Biochemist: The target is the cytotoxic translational repressor of a Fretibacterium toxin-antitoxin stability system: MMWTVTVMPTAEKQLARIPNPDKGRILAAIVALEDGIEGRDVRPLAGGRDYRLRVGKWRVLMDVDDENLAIYINRVGPRGDVYK

The starting antibody Fv, numbered sequentially along each chain, is: VH: QVQLVESGAEVKKPGSSVKVSCKASGGSLNDRPVSWVRQAPGQGPEWMGGIIPIVDITKYAPKFQGRVTITADDFAGTVYMELSSLRSEDTAMYYCAKSAGFIFTYYIDVWGKGTTVTVSS VL: QSVLTQPPSVSAAPGQKVTISCSGSSSNIGRGDVSWYQQLPGTAPKLLIYDNNKRPSGIPDRFSGSKSGTSATLGITGLQTGDEADYYCGTYDPSSSTPYVFGGGTKLTVL

Here is the predicted structure of the unmutated complex.
């Protein structure tokens, strides 16, 4: 079962500023979400459909839409900054 | 702005293979999806497959699965597409194309100039 | 054939306005963003509209795009003879293994 993964404009800008090799690791983890979130380092955020994917020191905030099999990557950043 | 140039036109016999290269100037393709899209005469574009070079992740359209192989060299200077078991229906203009985003589900912003592959006996 | 449906041709006089439709489904245009490409005779496609209604730098504002439900529309005003081209819509299609799909194209004639 294939999930559609979309990187939203804010996350695009944030990811563009991240140097390799971290950018590559984050991209690989984002593409892997096409297989779903099961078995990945993902945790729900309080009060919703928002989830956090951990990639080393980086956090990926996402909205998971089970009904449409879609994942929207909303923010990418270091632990302390990503939630703002 | 990045510009894309495919390798030169090819004339091939049915049953053979063709390998087309795509080079970028004015930027790097390393962290962006690079797609191969073909266009038969009088037809719309048809996506064949693509690669994200920095992570070596490929996708192929089901129509071409098993016949197409897309690769990139280690320095992300060149992306290749090889199409095997050629048929006359494979006669088309072939484009490499760059996505504006970091993954395949995003629009294509730059197309190469295209190269013709002609399959005839 | 094409997942996205476009009229095969449209025409209008110089200075006039045309619209070009693109019909898809709830699984592609209904959920995704639409791009439009211009292909002048003998050339490669060129990005004209992205994210449904945005123009890249260098595209004049007489080109516009919109999306409603499962359909998209390209609008061209102040038609010029240099606008004669084939026009293609494109979007992603999460209901298929093909990440990106295109329309069959619309030939614009300016007479």
């Amino acid at each position: 079962m294939m999930w559609t993964v979309t990187v939203m404009p804010t996350a695009e800008k944030q990811l563009a500023r991240i140097p390799n090799p971290d950018k590559g690791r984050i991209l690989a983890a984002i593409v892997a979400l096409e297989d779903g979130i099961e078995g990945r380092d993902v945790r729900p955020l309080a009060g919703g459909r928002d989830y956090r994917l951990r990639v080393g020191k980086w956090r990926v905030l996402m909205d998971v839409d089970d009904e449409n099999l879609a994942i929207y990557i909303n923010r990418v950043g270091p632990r302390g900054d990503v939630y703002k | 702005q990045v510009q894309l140039v495919e390798s030169g036109a090819e004339v091939k016999k049915p049953g053979s293979s063709v390998k087309v290269s795509c080079k970028a100037s004015g930027g790097s393709l390393n962290d962006r999806p690079v797609s191969w899209v073909r266009q038969a005469p009088g037809q719309g574009p048809e996506w064949m497959g693509g690669i994200i070079p920095i992570v070596d992740i490929t996708k192929y359209a089901p129509k071409f699965q098993g016949r197409v192989t897309i690769t990139a060299d280690d320095f992300a200077g060149t992306v290749y597409m090889e199409l095997s078991s050629l048929r006359s229906e494979d006669t088309a203009m072939y484009y490499c194309a760059k996505s504006a985003g970091f993954i395949f589900t995003y629009y294509i912003d730059v197309w190469g100039k295209g190269t013709t592959v002609t399959v005839s006996s | 054939q094409s997942v996205l449906t476009q009229p095969p041709s449209v025409s209008a006089a110089p200075g006039q306005k045309v619209t070009i439709s693109c019909s898809g489904s709830s699984s592609n245009i209904g959920r995704g963003d639409v791009s439009w490409y211009q292909q002048l005779p003998g050339t490669a496609p060129k990005l004209l509209i992205y994210d449904n209604n945005k123009r890249p730098s260098g595209i004049p504002d007489r080109f516009s795009g919109s999306k409603s439900g499962t359909s998209a529309t390209l609008g061209i005003t102040g038609l010029q003879t240099g606008d004669e081209a084939d026009y293609y819509c494109g979007t992603y299609d999460p209901s298929s293994s093909t990440p990106y799909v295109f329309g069959g194209g619309t030939k614009l004639t300016v007479l």

Structural biologist: All structures and outcomes here are computed predictions, untested by experiment.

Biochemist: Could the substitution VH T105Y boost affinity for the target?

Structural biologist: No, predicted binding stays level, so we keep the starting design. In CDR-H3, threonine hydrogen-bonds to the backbone of target strand residue V5. Tyrosine instead rests against target E34, and VH I103 gains contact with target V31, perhaps offsetting the lost bond.

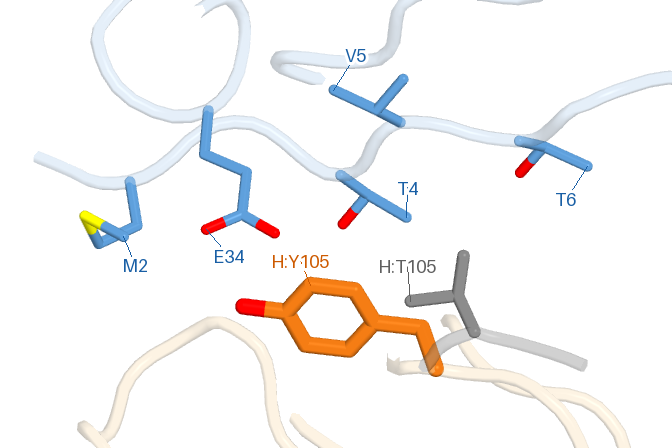
VH T105Y near target V5 and E34, with the old side chain gray, the new one orange and target residues blue. Here and below, any dashes link polar atoms that lie close in one sampled model; the text goes by what most predictions agree on, which may be fewer bonds.

Biochemist: In which direction do VH F102S and T105H push binding?

Structural biologist: Sharply downward, in the prediction. VH F102, also in CDR-H3, lies against target helix residues E12, L15, A16 and L27. The variant has no reliable placement, so neither substitution can be singled out.

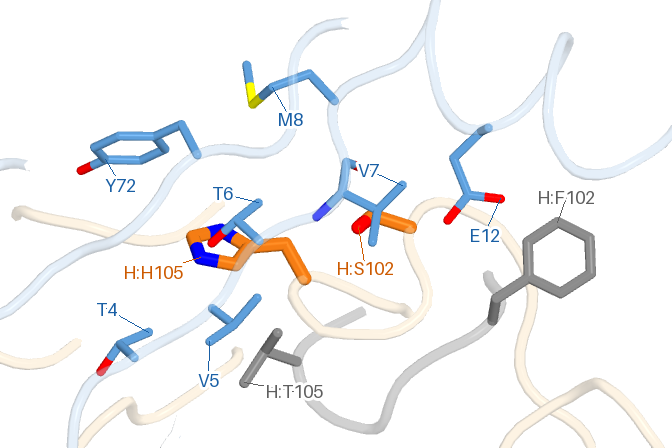
VH F102S and T105H, laid onto the earlier design's pose, near target V5 and E12.

Biochemist: Would you expect VH F102G with VL Y92N to loosen the hold?

Structural biologist: Yes, the modelled hold loosens. Glycine gives up the ring's helix contacts without replacing them, a plausible cost. In CDR-L3, asparagine touches target T4 as tyrosine did, and VL P94 picks up target M2.

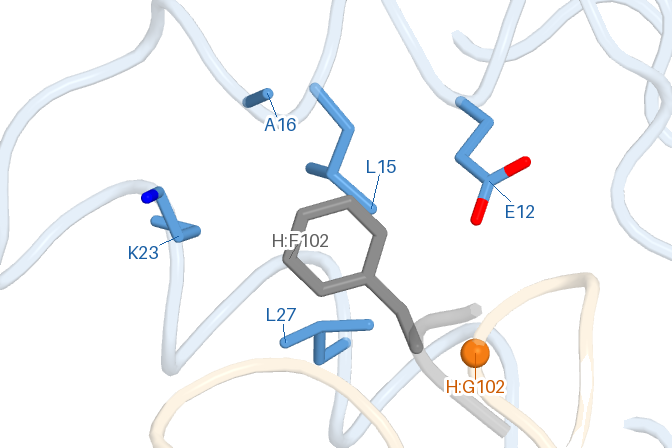
VH F102G near target E12, L15 and L27.

Biochemist: Could VH F102S with Y106V strengthen binding?

Structural biologist: No, it is expected to stay level. Serine hydrogen-bonds to target E12, which may compensate for the missing ring. Valine loses tyrosine's faint contact with target V7, and the salt bridge from VH R32 to target E12 disappears. So an aromatic at VH 102 seems dispensable in some combinations.

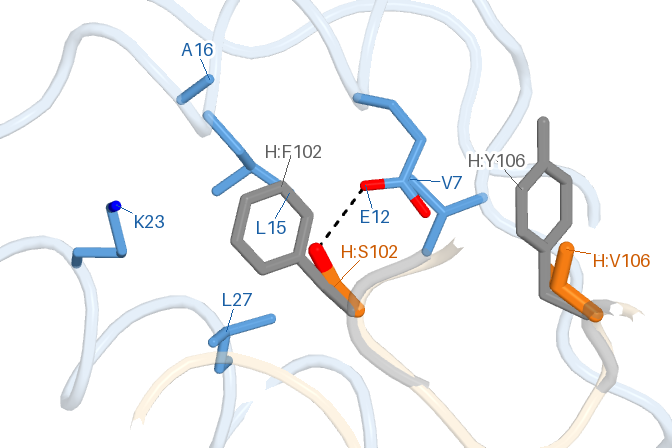
VH F102S and Y106V near target V7 and E12.

Biochemist: Which way do VH F102Y, VH Y106K and VL P99G move binding?

Structural biologist: Upward, by prediction, making this the current lead. Tyrosine keeps a ring against target E12, L15 and L27. Lysine brings positive charge near target E12, perhaps standing in for VH R32, whose salt bridge goes. VL Y92 leaves target T4, and VL 99 has no stable contact before or after. The credit can't be divided.

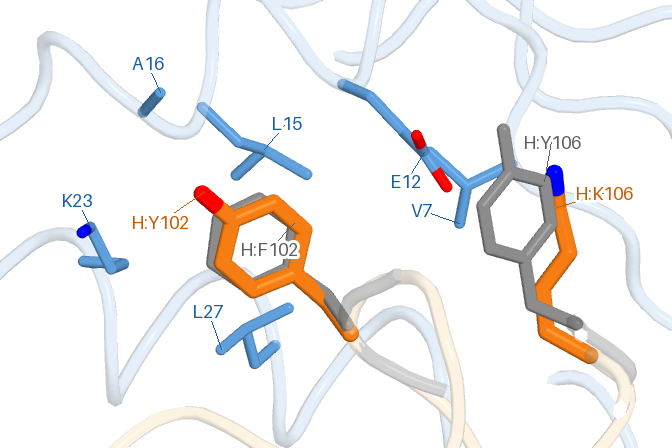
VH F102Y and Y106K near target V7, E12, L15 and L27.

Biochemist: Would VH V55Y with I57D weaken the grip?

Structural biologist: Yes, the predicted loss is large, with no dependable binding position. These CDR-H2 residues cover target G24, A28 and V31, a nonpolar helix face. Tyrosine may crowd it, and aspartate's charge would be costly to bury there.

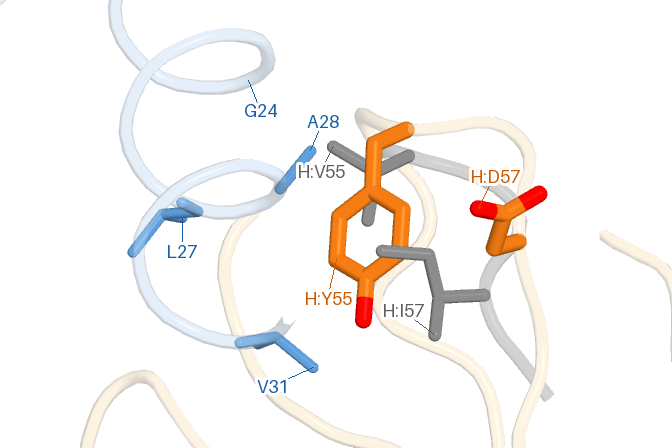
VH V55Y and I57D near target G24, A28 and V31.

Biochemist: Could VH I52T with T105K raise affinity?

Structural biologist: No, computed affinity falls steeply. VH 52 loses a marginal contact with target V31, while lysine trades the backbone bond to target V5 for one to T6. That trade might hurt, though tyrosine lost the same bond harmlessly.

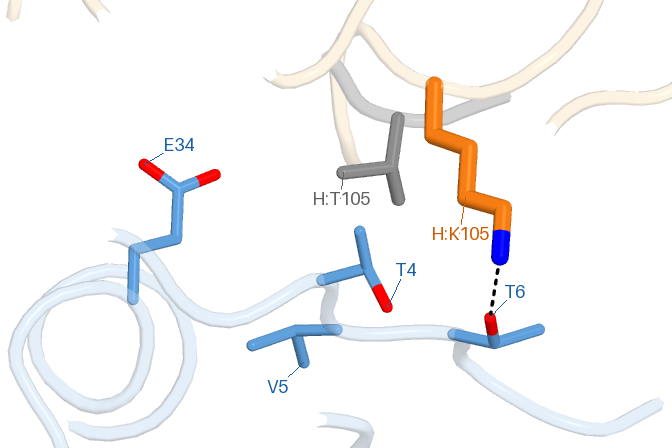
VH T105K near target V5 and T6.

Biochemist: Where does VL Y100W take binding?

Structural biologist: Upward in the model, and it becomes the current lead. Neither ring touches the target consistently, so contacts don't explain the gain. Tryptophan may support the neighboring loops.

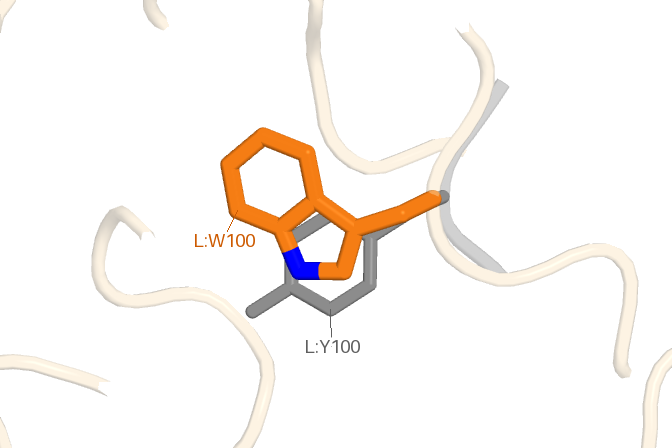
VL Y100W, with no target residue close enough to draw.

Biochemist: Should VH I103V with VL R31Y loosen the hold?

Structural biologist: Yes, greatly, the model says. Isoleucine spans target V5, V7, I30 and V31, a hydrophobic patch between strand and helix; the shorter valine keeps only V7. In CDR-L1, arginine hydrogen-bonds to target T4 and the backbones of M2 and L69. Tyrosine rests on target T4 and bonds to the N68 backbone instead. VH I54 also leaves target K23. Either substitution could be responsible.

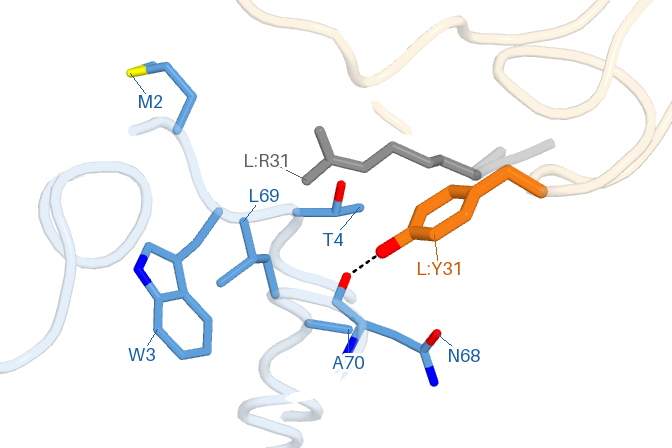
VL R31Y near target M2, T4, N68 and L69.

Biochemist: Could VH G101H, VL R31K and VL P94I boost binding?

Structural biologist: No, predicted binding drops sharply. Histidine gains a hydrogen bond to target E12, but VH K106 loses the salt bridge it makes there in the current lead. VL K31 bonds only to the target N68 backbone, and VL I94, like proline, merely grazes the target. VH I103 also loses target I30 and V31, so the damage seems distributed.

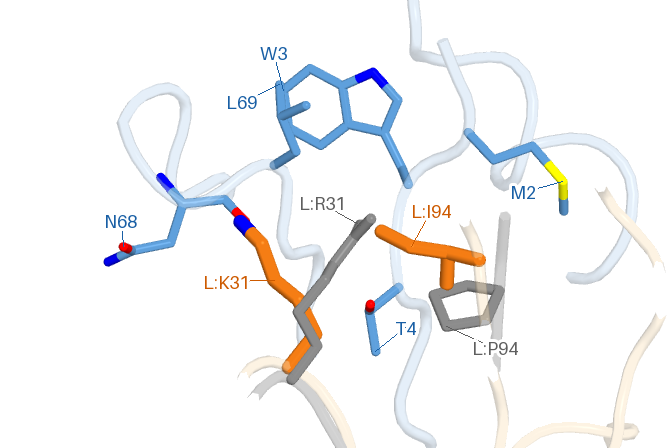
VL R31K and P94I near target M2, T4 and N68.

Biochemist: In which direction do VH T105I and VL R31E push binding?

Structural biologist: Far downward, as computed. Isoleucine lacks threonine's hydroxyl and loses the bond to target V5. Glutamate loses all of arginine's bonds, plausibly because it cannot donate to backbone carbonyls. Again VH I103 slips off target I30 and V31.

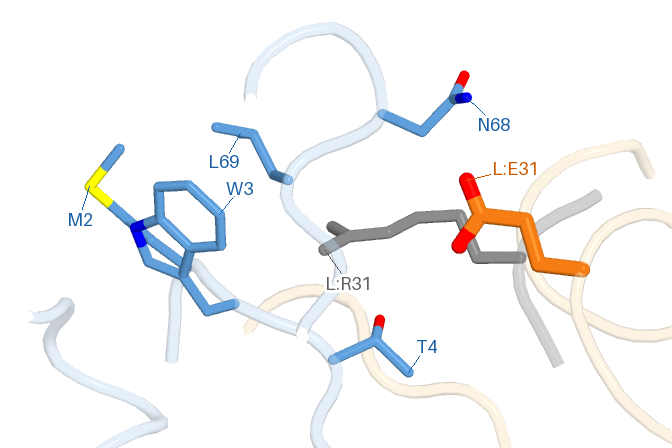
VL R31E near target M2, T4 and L69.

Biochemist: Would you expect VH V55Y, VH I103N and VL Y92F to relax the grip?

Structural biologist: Yes, the predicted grip is far weaker, with no trustworthy placement. Asparagine is a poor chemical match for the hydrophobic patch, and tyrosine may crowd target G24. VL Y92 only brushed target E34 beforehand.

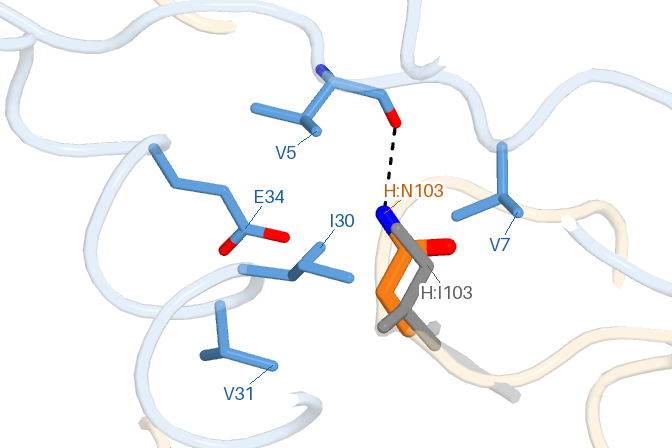
VH I103N near target V5, V7, I30 and V31.

Biochemist: Could VH I54F, K59S and I103L improve affinity?

Structural biologist: No, expected affinity falls a long way. Phenylalanine keeps target K23 and G24 and adds N20, but serine forfeits the salt bridge to target E34, and leucine misses V31. Those losses probably outweigh the addition.

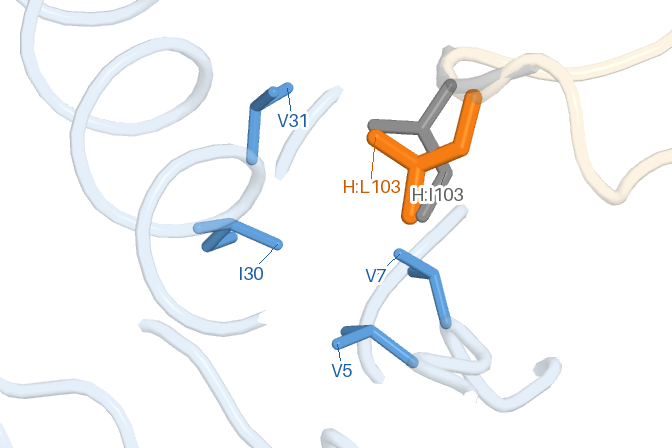
VH I103L near target V5, V7, I30 and V31.

Biochemist: Which way do VH D31E, I54H and I57L shift binding?

Structural biologist: Nowhere much, by prediction. Glutamate preserves the CDR-H1 salt bridge to target K23. Histidine gives up target K23 and G24, and leucine keeps target V31 but not A28. Added CDR-H3 contacts with target A16, V5 and E12 may compensate.

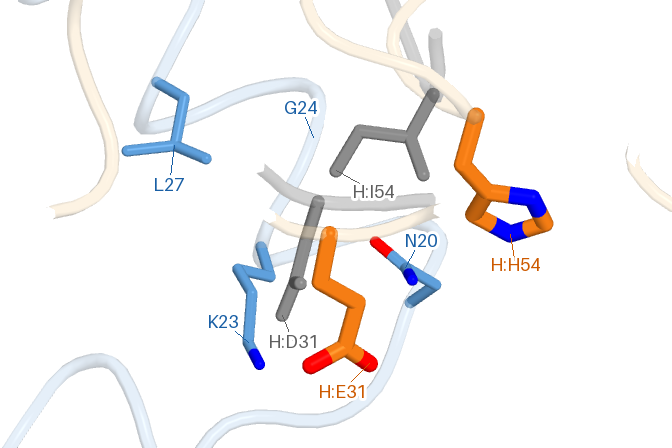
VH D31E and I54H near target N20, K23 and G24.

Biochemist: Would VH D31P with VL R31S loosen the hold?

Structural biologist: No, the modelled hold is about unchanged. Proline loses the salt bridge to target K23, while serine keeps only the hydrogen bond to T4. Contacts shift elsewhere in both directions. Neither original residue appears essential, and the bond to target T4 may be what counts at VL 31.

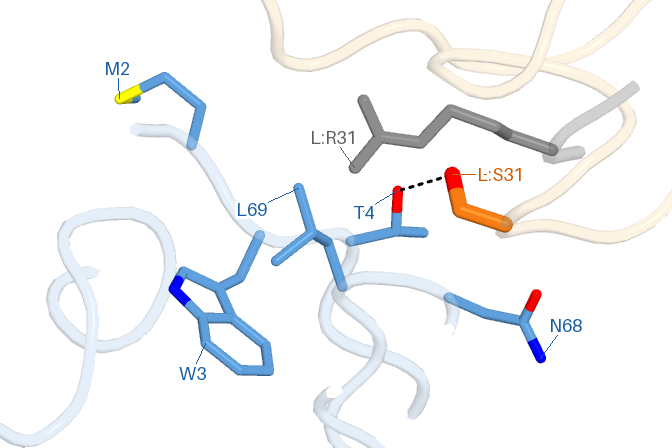
VL R31S near target M2, T4 and L69.

Biochemist: Could VL Y92K with S95D enhance binding?

Structural biologist: No, the pair is predicted to reduce binding. Light contacts with target E34 and M2, respectively, vanish, and neither new charge finds a steady partner. VL R31 swaps its backbone bond from target M2 to N68. These small changes only partly explain the decline.

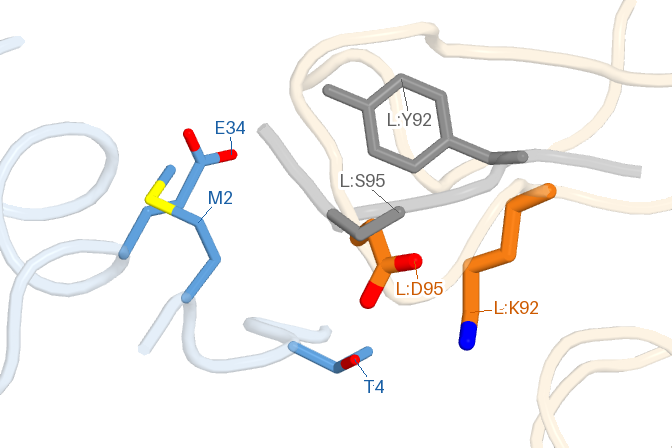
VL Y92K and S95D near target M2, T4 and E34.

Biochemist: In which direction do VH I54L and VL P94S push binding?

Structural biologist: Upward, in the prediction, giving a new current lead. Leucine retains target K23 and G24 and adds N20. Serine sits against target T4 and hydrogen-bonds to it, where proline only skimmed the surface. VH Y102 also gains target A16. Either substitution may contribute.

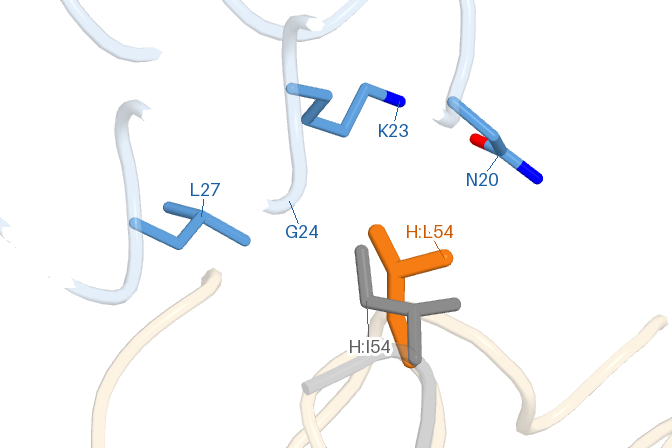
VH I54L near target N20, K23 and G24.

Biochemist: Which design is best overall?

Structural biologist: That one, carrying VH I54L, F102Y and Y106K with VL P94S, P99G and Y100W. It has a confidently modelled interface and is predicted to bind far better than the start: VH: QVQLVESGAEVKKPGSSVKVSCKASGGSLNDRPVSWVRQAPGQGPEWMGGIIPLVDITKYAPKFQGRVTITADDFAGTVYMELSSLRSEDTAMYYCAKSAGYIFTKYIDVWGKGTTVTVSS VL: QSVLTQPPSVSAAPGQKVTISCSGSSSNIGRGDVSWYQQLPGTAPKLLIYDNNKRPSGIPDRFSGSKSGTSATLGITGLQTGDEADYYCGTYDSSSSTGWVFGGGTKLTVL

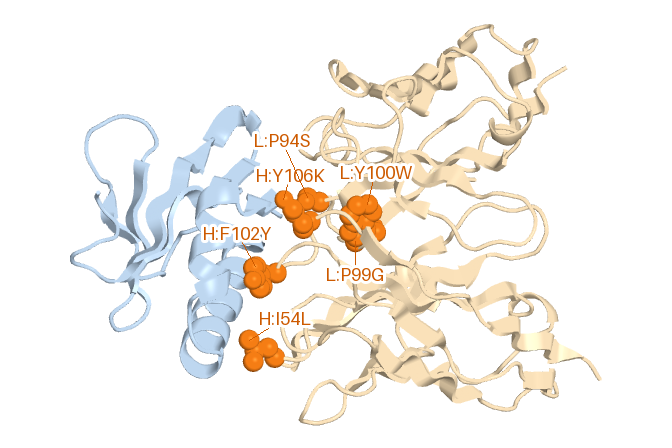
The final complex, with the target pale blue, the binder pale orange and side chains that differ from the start as orange spheres.

Biochemist: What does this target want from a binder?

Structural biologist: The predictions favor a hydrophobic center: isoleucine at VH 103 against target V5, V7, I30 and V31, and compact aliphatic residues at VH 54, 55 and 57 along the target helix. Tyrosine at VH 102 suits target L15 and L27, although serine can be tolerated.

Around that, they favor hydrogen-bond donors at VL 31 and 94 for target T4, threonine at VH 105 for the target V5 backbone, and lysines at VH 59 and 106 for target E34 and E12. The acid at VH 31, facing target K23, seems optional. Tryptophan at VL 100 helps without steady contact.

They disfavor replacing VH I103, bulk at VH 55, and acids at VH 57 or VL 31, though each of those warnings comes from combined substitutions.